# Side-chain replacements in a minibinder against a sigma factor sensor

The target is the sensor of ECF-type sigma factor from Flavobacteriaceae.

Target sequence: MIMNRRLLIVFVFLMGINWFYAQRPAKDRIKALKVAYLTEQLSLTKEEAQQFWPVYNEHEDALEDIRKKERQQFGSRFEDMSNVSENEAAKMIDRYINLQAEKLEIENEFIKGLQGVIPSKKVIQLFRAENNFKKRLLQQYRKRQGGG

Starting binder sequence: SLEETHRELMKLFNEAKTPQAKAAVLERMFQALFHALDTGEADPLWPDEFIDDVVEARDQVYAEKKAQANQ

Co-folded model of the target and the binder:
């Protein structure tokens, strides 16, 4: 009960700071909410949080980078195959395969990195907590769409 | 894929001429994201950029509807 009130106060305070950041991308506002949510849901100790967040943030950067690479390599190019030679198609397949391997390595490095800084049970709990965070965030924004 | 859906819906959102049309596209974005989250079809490496864009788009629709109402 007391811990829930403290988290609520922190959440409300972050929403107040978020008003100051109203001129900033949604990414920054969402990040602040995610940090508060995951820290609470995973019951991160101070020591765990200090080691967890650098690993988590590096992973988020890696995901952003691989998504940009995927868009650059495979955006709308599959829609216009009429001008693609067999040699070009073979190269596209090689790039696709290499990209899938890179994605897997990013995930493997993340999981192994997290296991070095928090208990494995909390690593498993993270996947559920991330999914729940995304659902809660989207529910709040969809709910406000009509009235705003 | 979810990334292709994201890119297509953002294109439609940006091309929409009225806040009402933008809101319709935004609703499709919410539906796509909830479907992916509920079915577990989301790639574990799924980037959060679609969610970021949806939140930004929602704020834009709200602002445009408010400006329209003040005319």
């Amino acid at each position: 009960m007391i811990m829930n009130r403290r988290l609520l106060i922190v959440f409300v305070f972050l929403m107040g700071i978020n008003w100051f950041y109203a001129q900033r991308p949604a990414k920054d506002r969402i990040k602040a909410l995610k940090v508060a949510y995951l820290t609470e849901q995973l019951s991160l100790t101070k020591e765990e949080a200090q080691q967890f967040w650098p690993v988590y943030n590096e992973h988020e950067d890696a995901l952003e980078d691989i998504r940009k690479k995927e868009r650059q390599q495979f955006g709308s190019r599959f829609e216009d195959m009429s001008n693609v030679s067999e040699n070009e198609a073979a190269k596209m397949i090689d790039r696709y395969i290499n990209l899938q391997a890179e994605k897997l390595e990013i995930e493997n490095e993340f999981i192994k990195g997290l296991q070095g800084v928090i208990p494995s049970k909390k690593v498993i709990q993270l996947f559920r907590a991330e999914n729940n965070f995304k659902k809660r965030l989207l529910q709040q924004y969809r709910k406000r769409q009509g009235g705003g | 894929s979810l990334e292709e859906t994201h890119r297509e819906l953002m294109k439609l959102f940006n091309e929409a001429k009225t806040p009402q049309a933008k809101a319709a596209v935004l609703e499709r974005m919410f539906q796509a994201l909830f479907h992916a989250l509920d079915t577990g079809e989301a790639d574990p490496l799924w980037p959060d950029e679609f969610i970021d864009d949806v939140v930004e788009a929602r704020d834009q629709v709200y602002a445009e509807k408010k400006a329209q109402a003040n005319q």

All structures and changes in binding described here come from computation, not measurement.

## D59N

Problem: The starting design is the first reference. Its D59, in helix 3, forms a salt bridge with target R29. How does D59N affect predicted recognition of the target?

Solution: Predicted recognition suffers greatly, and the candidate cannot be placed reliably on the target. Asparagine keeps the size but removes the charge, suggesting that the attraction to R29 matters.

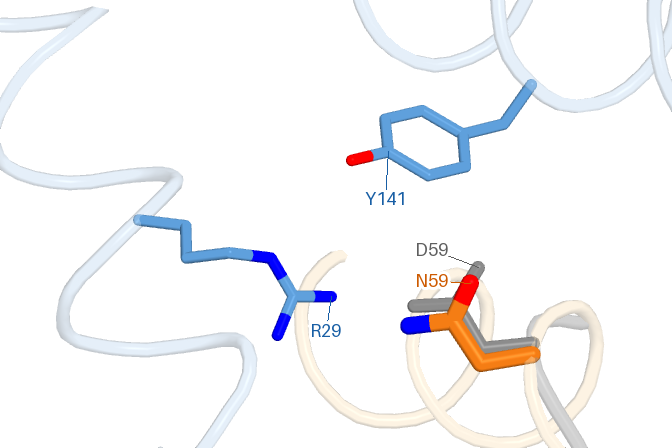
D59N overlaid on the reference pose near target R29 and Y141, with the old side chain gray, the new one orange and target residues blue. Only one of the repeated predictions is pictured each time, with dashes for its possible hydrogen bonds; the text counts only contacts that most of the models share.

## A23L

Problem: Binder A23, in helix 2, grazes target Q145. Does A23L sacrifice predicted binding strength?

Solution: Yes, much predicted strength is lost, and no dependable binding arrangement emerges. Leucine may be too bulky here, though the faint original contact does not explain so large an effect.

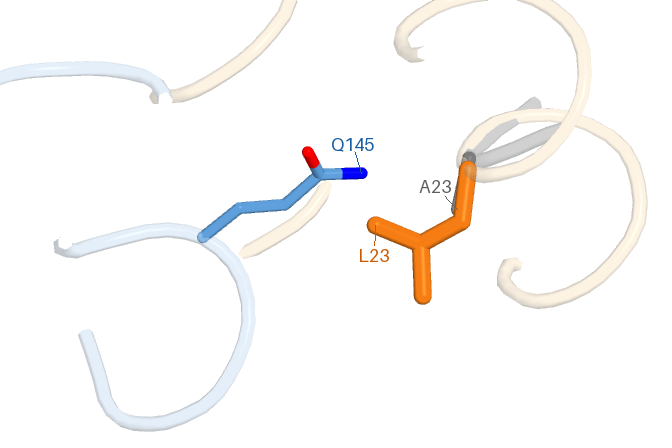
A23L overlaid on the reference pose beside target Q145.

## D48Q

Problem: Binder D48, in helix 3, pairs with target K134 but lies near the like-charged target E60. Say whether D48Q hurts or helps modelled binding.

Solution: It hurts modelled binding badly, leaving the binder's position uncertain. The salt bridge is probably worth more than any relief from repulsion.

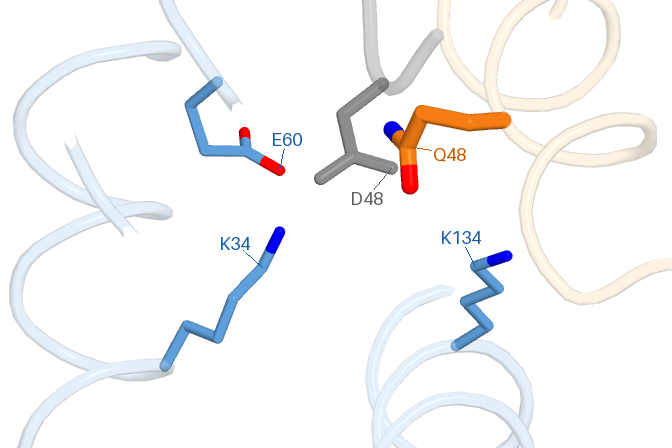
D48Q with target K34, E60 and K134.

## D52I

Problem: Binder D52, in helix 3, rests against target K27. Does D52I push expected affinity up or down?

Solution: Expected affinity goes up, and this candidate becomes the reference. I52 keeps the K27 contact and adds target I30. A branched hydrocarbon plausibly suits I30 and the nonpolar stem of lysine better than a carboxylate does.

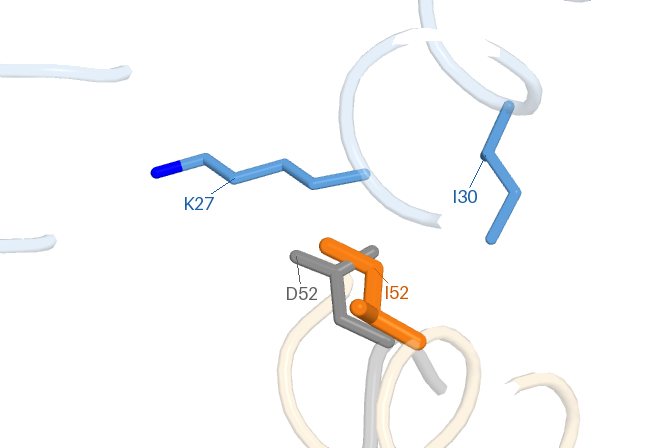
D52I with target K27 and I30.

## I51Y+I52Q

Problem: In binder helix 3, I51 meets target K134 and L138, while I52 meets target K27 and I30. How does I51Y+I52Q compare with the reference in predicted affinity?

Solution: It falls far short in the prediction, with no trustworthy placement. Tyrosine may crowd the interface and glutamine may weaken nonpolar packing, but their effects cannot be separated.

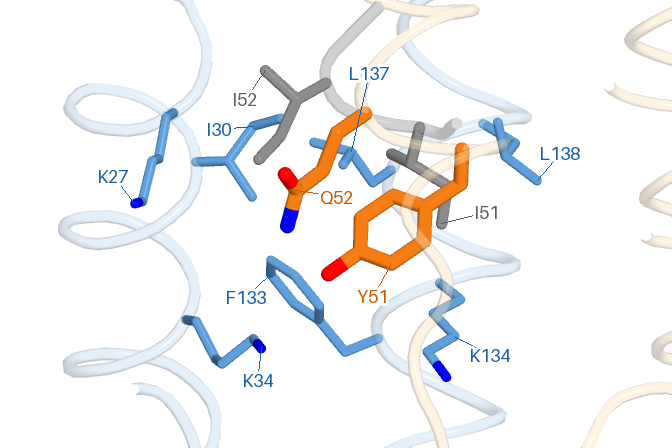
I51Y+I52Q with target residues including K27, I30, K134 and L138.

## F30L+I52E

Problem: Binder F30, in helix 2, lies against target L138, Y141 and R142, and binder I52 against target K27 and I30. What does F30L+I52E do to computed recognition?

Solution: Computed recognition suffers. L30 keeps L138 and R142 but misses Y141, while E52 retains both neighbours. Binder L45 and D48 also lose their contacts with target E107 and K34, respectively. The missing ring, the charge beside I30, or both could be responsible.

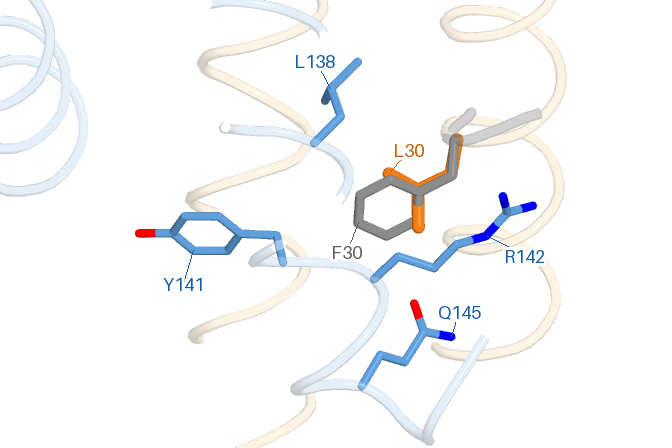
F30L with target L138, Y141, R142 and Q145.

## E27D+F34E

Problem: In binder helix 2, E27 forms a salt bridge with target R142, and F34 covers target L138, Q139 and R142. Does E27D+F34E give up predicted strength?

Solution: Yes, predicted strength drops. The shorter D27 scarcely reaches R142, and E34 takes over the bridge without the ring's packing. Binder P44 gains target F127, but contacts with target E107 and A26 disappear. Moving the bridge apparently fails to repay these losses, although neither replacement is tested alone.

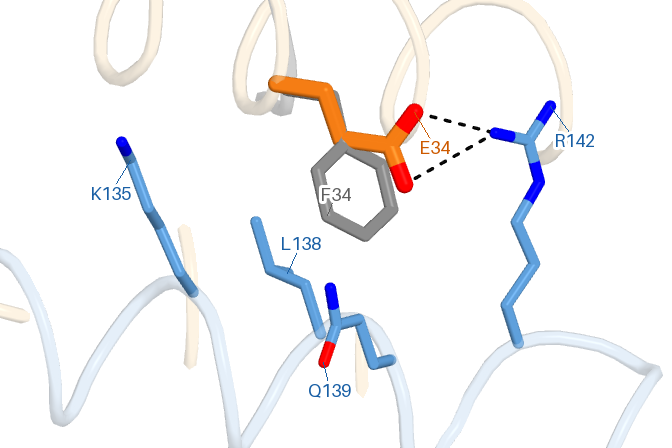
F34E with target K135, L138, Q139 and R142.

## I52H+V55F

Problem: Binder I52 touches target K27 and I30. One turn along helix 3, V55 nestles among target A26, I30 and Y141. Say whether I52H+V55F hurts or helps predicted binding.

Solution: It hurts severely, and no convincing complex is predicted. Phenylalanine may overfill the valine's space, and the more polar histidine may contribute too.

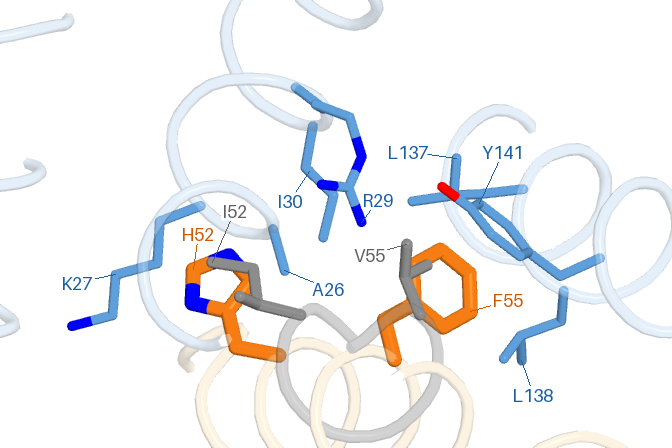
I52H+V55F with target residues including A26, K27, I30 and Y141.

## L33Y+D59W

Problem: Binder L33, in helix 2, contacts target L138, and binder D59 pairs with target R29. Which way does L33Y+D59W move modelled affinity?

Solution: Modelled affinity moves sharply down. Y33 only brushes L138, and W59 finds no lasting partner. The loss fits D59N in suggesting a need for negative charge, though tyrosine may add its own cost.

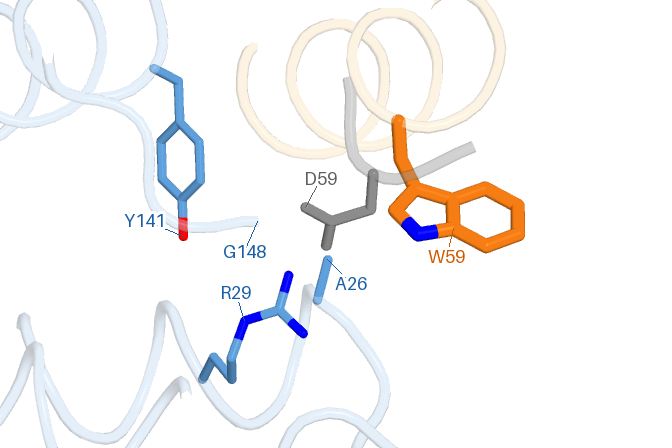
D59W with target A26, R29, Y141 and G148.

## E3W+D38A

Problem: In the reference, E3 of helix 1 pairs with target R67 near target E70, and D38 of helix 2 pairs with target K135. How does the expected affinity of E3W+D38A compare?

Solution: Expected affinity is far below the reference. W3 leans on R67, but A38 has no stable contact. Binder D48 also loses its bridge to target K134, and binder L45 leaves target E107. The lost charge pairs likely outweigh the tryptophan packing.

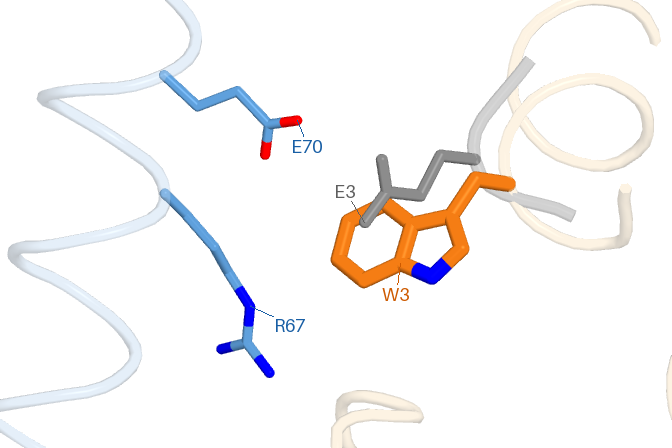
E3W with target R67 and E70.

## Q31R+P44Y

Problem: Binder Q31, in helix 2, skims target R142. Binder P44, at the start of helix 3, skims target E130 and K134. What effect does Q31R+P44Y have on predicted recognition?

Solution: Predicted recognition looks essentially the same, so the reference stays. Y44 settles against target F127 and E130, while R31 brings positive charge near R142, which loses contact with binder F34. Gains and losses may cancel, or both may be small.

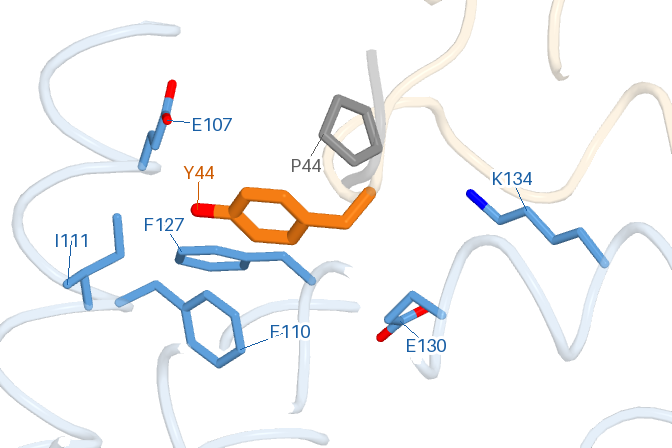
P44Y with target residues including F127, E130 and K134.

## F34E+P47I

Problem: Binder F34 covers target L138, Q139 and R142. Binder P47, early in helix 3, touches target L63 and R67. Does F34E+P47I sacrifice computed strength?

Solution: No, computed strength improves, and both replacements enter the reference. E34 bridges to R142, while I47 only grazes target K134. Nearby, binder W46 gains target R67, and binder D43 pairs with target K103, although it approaches target E70. Binder D48 loses both its repulsion from target E60 and its bridge to target K34, and binder L45 leaves target E107.

Removing proline may let this segment settle differently. That F34E also appears in a losing candidate points toward P47I, without isolating it.

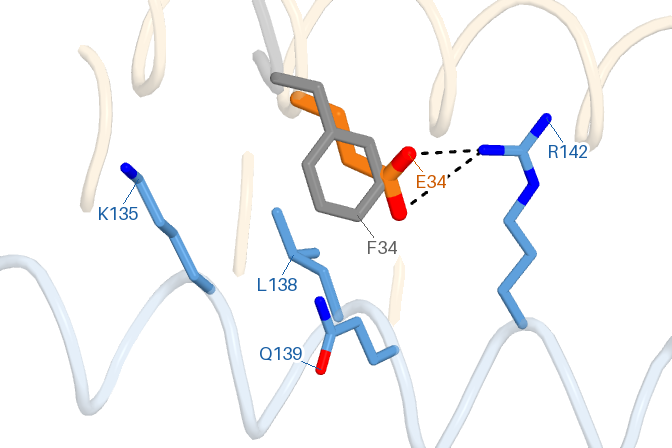
F34E beside target K135, L138, Q139 and R142.

## E34F+R58S

Problem: Binder E34 pairs with target R142. Binder R58, in helix 3, lies against target W19, Y141, Q145 and the like-charged R144. Say whether E34F+R58S hurts or helps modelled binding.

Solution: It helps modelled binding, and this candidate becomes the reference. The restored F34 covers target K135, L138, Q139 and R142. S58 keeps Y141 and hydrogen-bonds with R144 and Q145. Binder D59 gains a bridge to R144, and Q145 gains contact with binder V61 while losing a backbone hydrogen bond with binder A23. Renewed aromatic packing and reduced repulsion could both contribute.

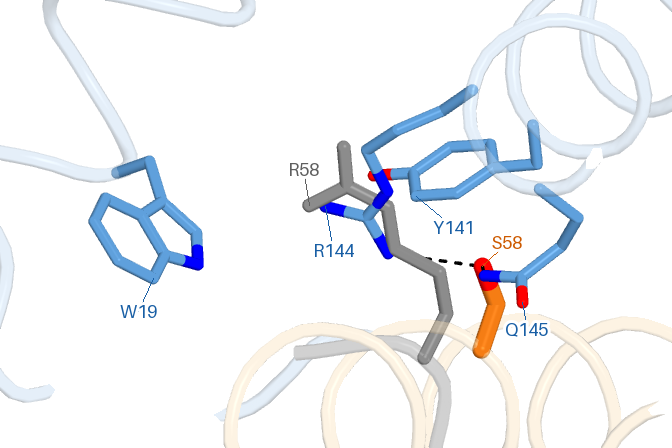
R58S with target W19, Y141, R144 and Q145.

## L33I+F34W

Problem: Binder L33 touches target L138, and binder F34 spans target K135, L138, Q139 and R142. Does L33I+F34W push predicted affinity up or down?

Solution: Neither direction, the prediction suggests, and the reference is kept. I33 holds L138, and W34 keeps all but R142. Binder F30 gains target Q145, while binder I51 loses L138 and binder S58 loses its backbone hydrogen bond with Q145. This patch seems to tolerate similar hydrophobic side chains.

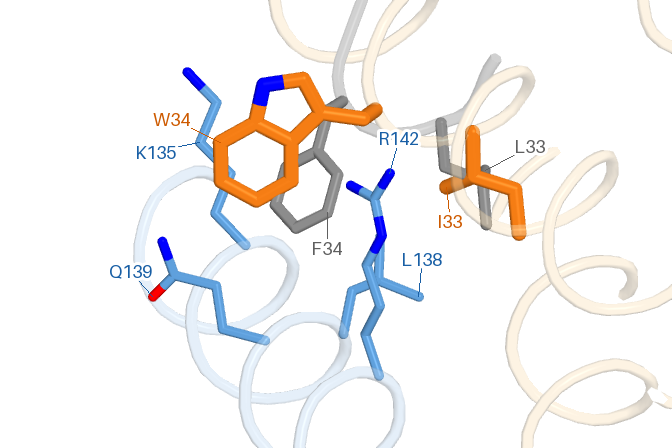
L33I+F34W with target K135, L138, Q139 and R142.

## S58I+D59A

Problem: Binder S58 touches target Y141 and hydrogen-bonds with target R144 and Q145, while binder D59 bridges target R29 and R144. How does S58I+D59A compare with the reference in computed affinity?

Solution: Its computed affinity falls short. I58 retains only Y141, and A59 has no persistent partner. Binder L45, W46 and V61 lose target I66, E70 and Q145, respectively. Dismantling the polar network is the likely cause.

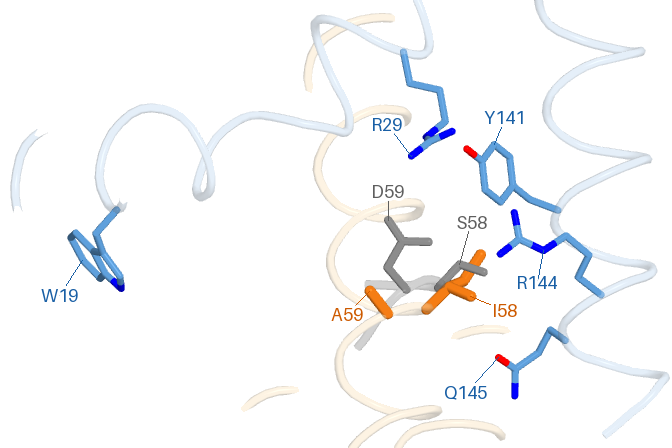
S58I+D59A with target W19, R29, Y141, R144 and Q145.

## L37P+K65R

Problem: Binder L37, in helix 2, rests on target K134 and K135. Binder K65, in helix 3, just reaches target Q145. How does L37P+K65R affect predicted recognition?

Solution: Predicted recognition suffers. R65 hydrogen-bonds to the backbone of Q145, but P37 makes no sustained contact, and binder D38 loses its bridge to K135. Proline, which lacks a backbone amide hydrogen, probably distorts the helix.

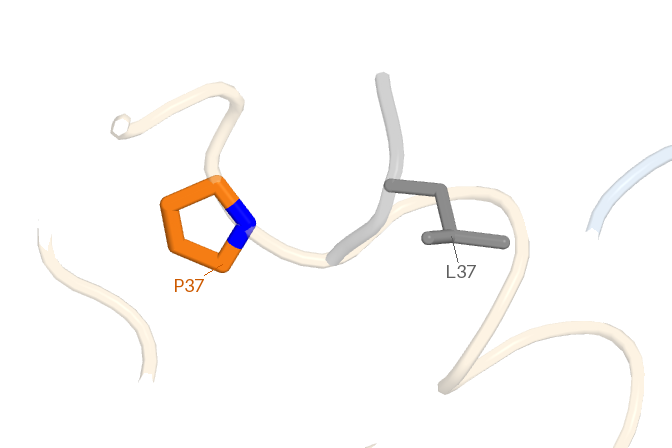
L37P, with the reference binder overlaid on the candidate's pose.

## The best design and what the predictions favor

The best design comes from the E34F+R58S candidate. It differs from the start by P47I+D52I+R58S and is predicted to bind far better, with a confidently modelled interface.

Final binder sequence: SLEETHRELMKLFNEAKTPQAKAAVLERMFQALFHALDTGEADPLWIDEFIIDVVEASDQVYAEKKAQANQ

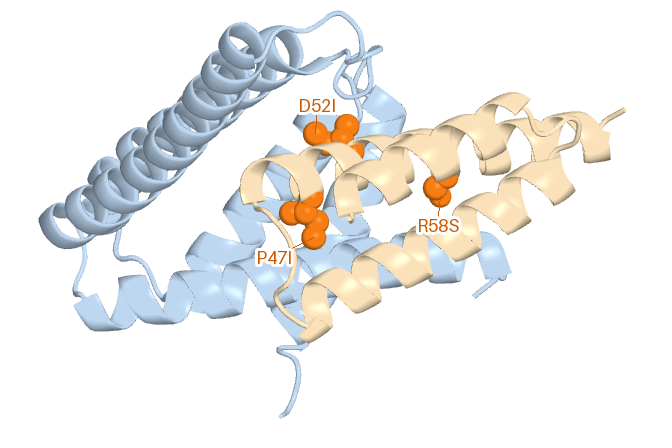
The final complex, with the target pale blue, the binder pale orange and side chains that differ from the start as orange spheres.

The predictions favor a hydrophobic centre. Binder F30, L33, F34, L37 and I51 cover the target helix from K134 to R142, while binder I52 and V55 meet the target stretch from A26 to I30. Aromatic rings appear to suit binder positions 30 and 34, although 34 can accept glutamate in some company, and aliphatic side chains suit the rest.

Around this centre, the predictions favor acidic binder residues facing the target's positive charges: E27 to R142, D38 to K135, D48 to K134, and D59 to R29 and R144. Single replacements support the last two most directly. Paired replacements suggest a small polar residue at binder position 58 and isoleucine over proline at 47, beside where binder L45 and W46 meet target R67.

On these predictions, a binder should avoid neutralising D48 or D59 and enlarging A23. With less certainty, it should also avoid large rings at positions 51 and 55, positive charge beside target R144, and proline within helix 2.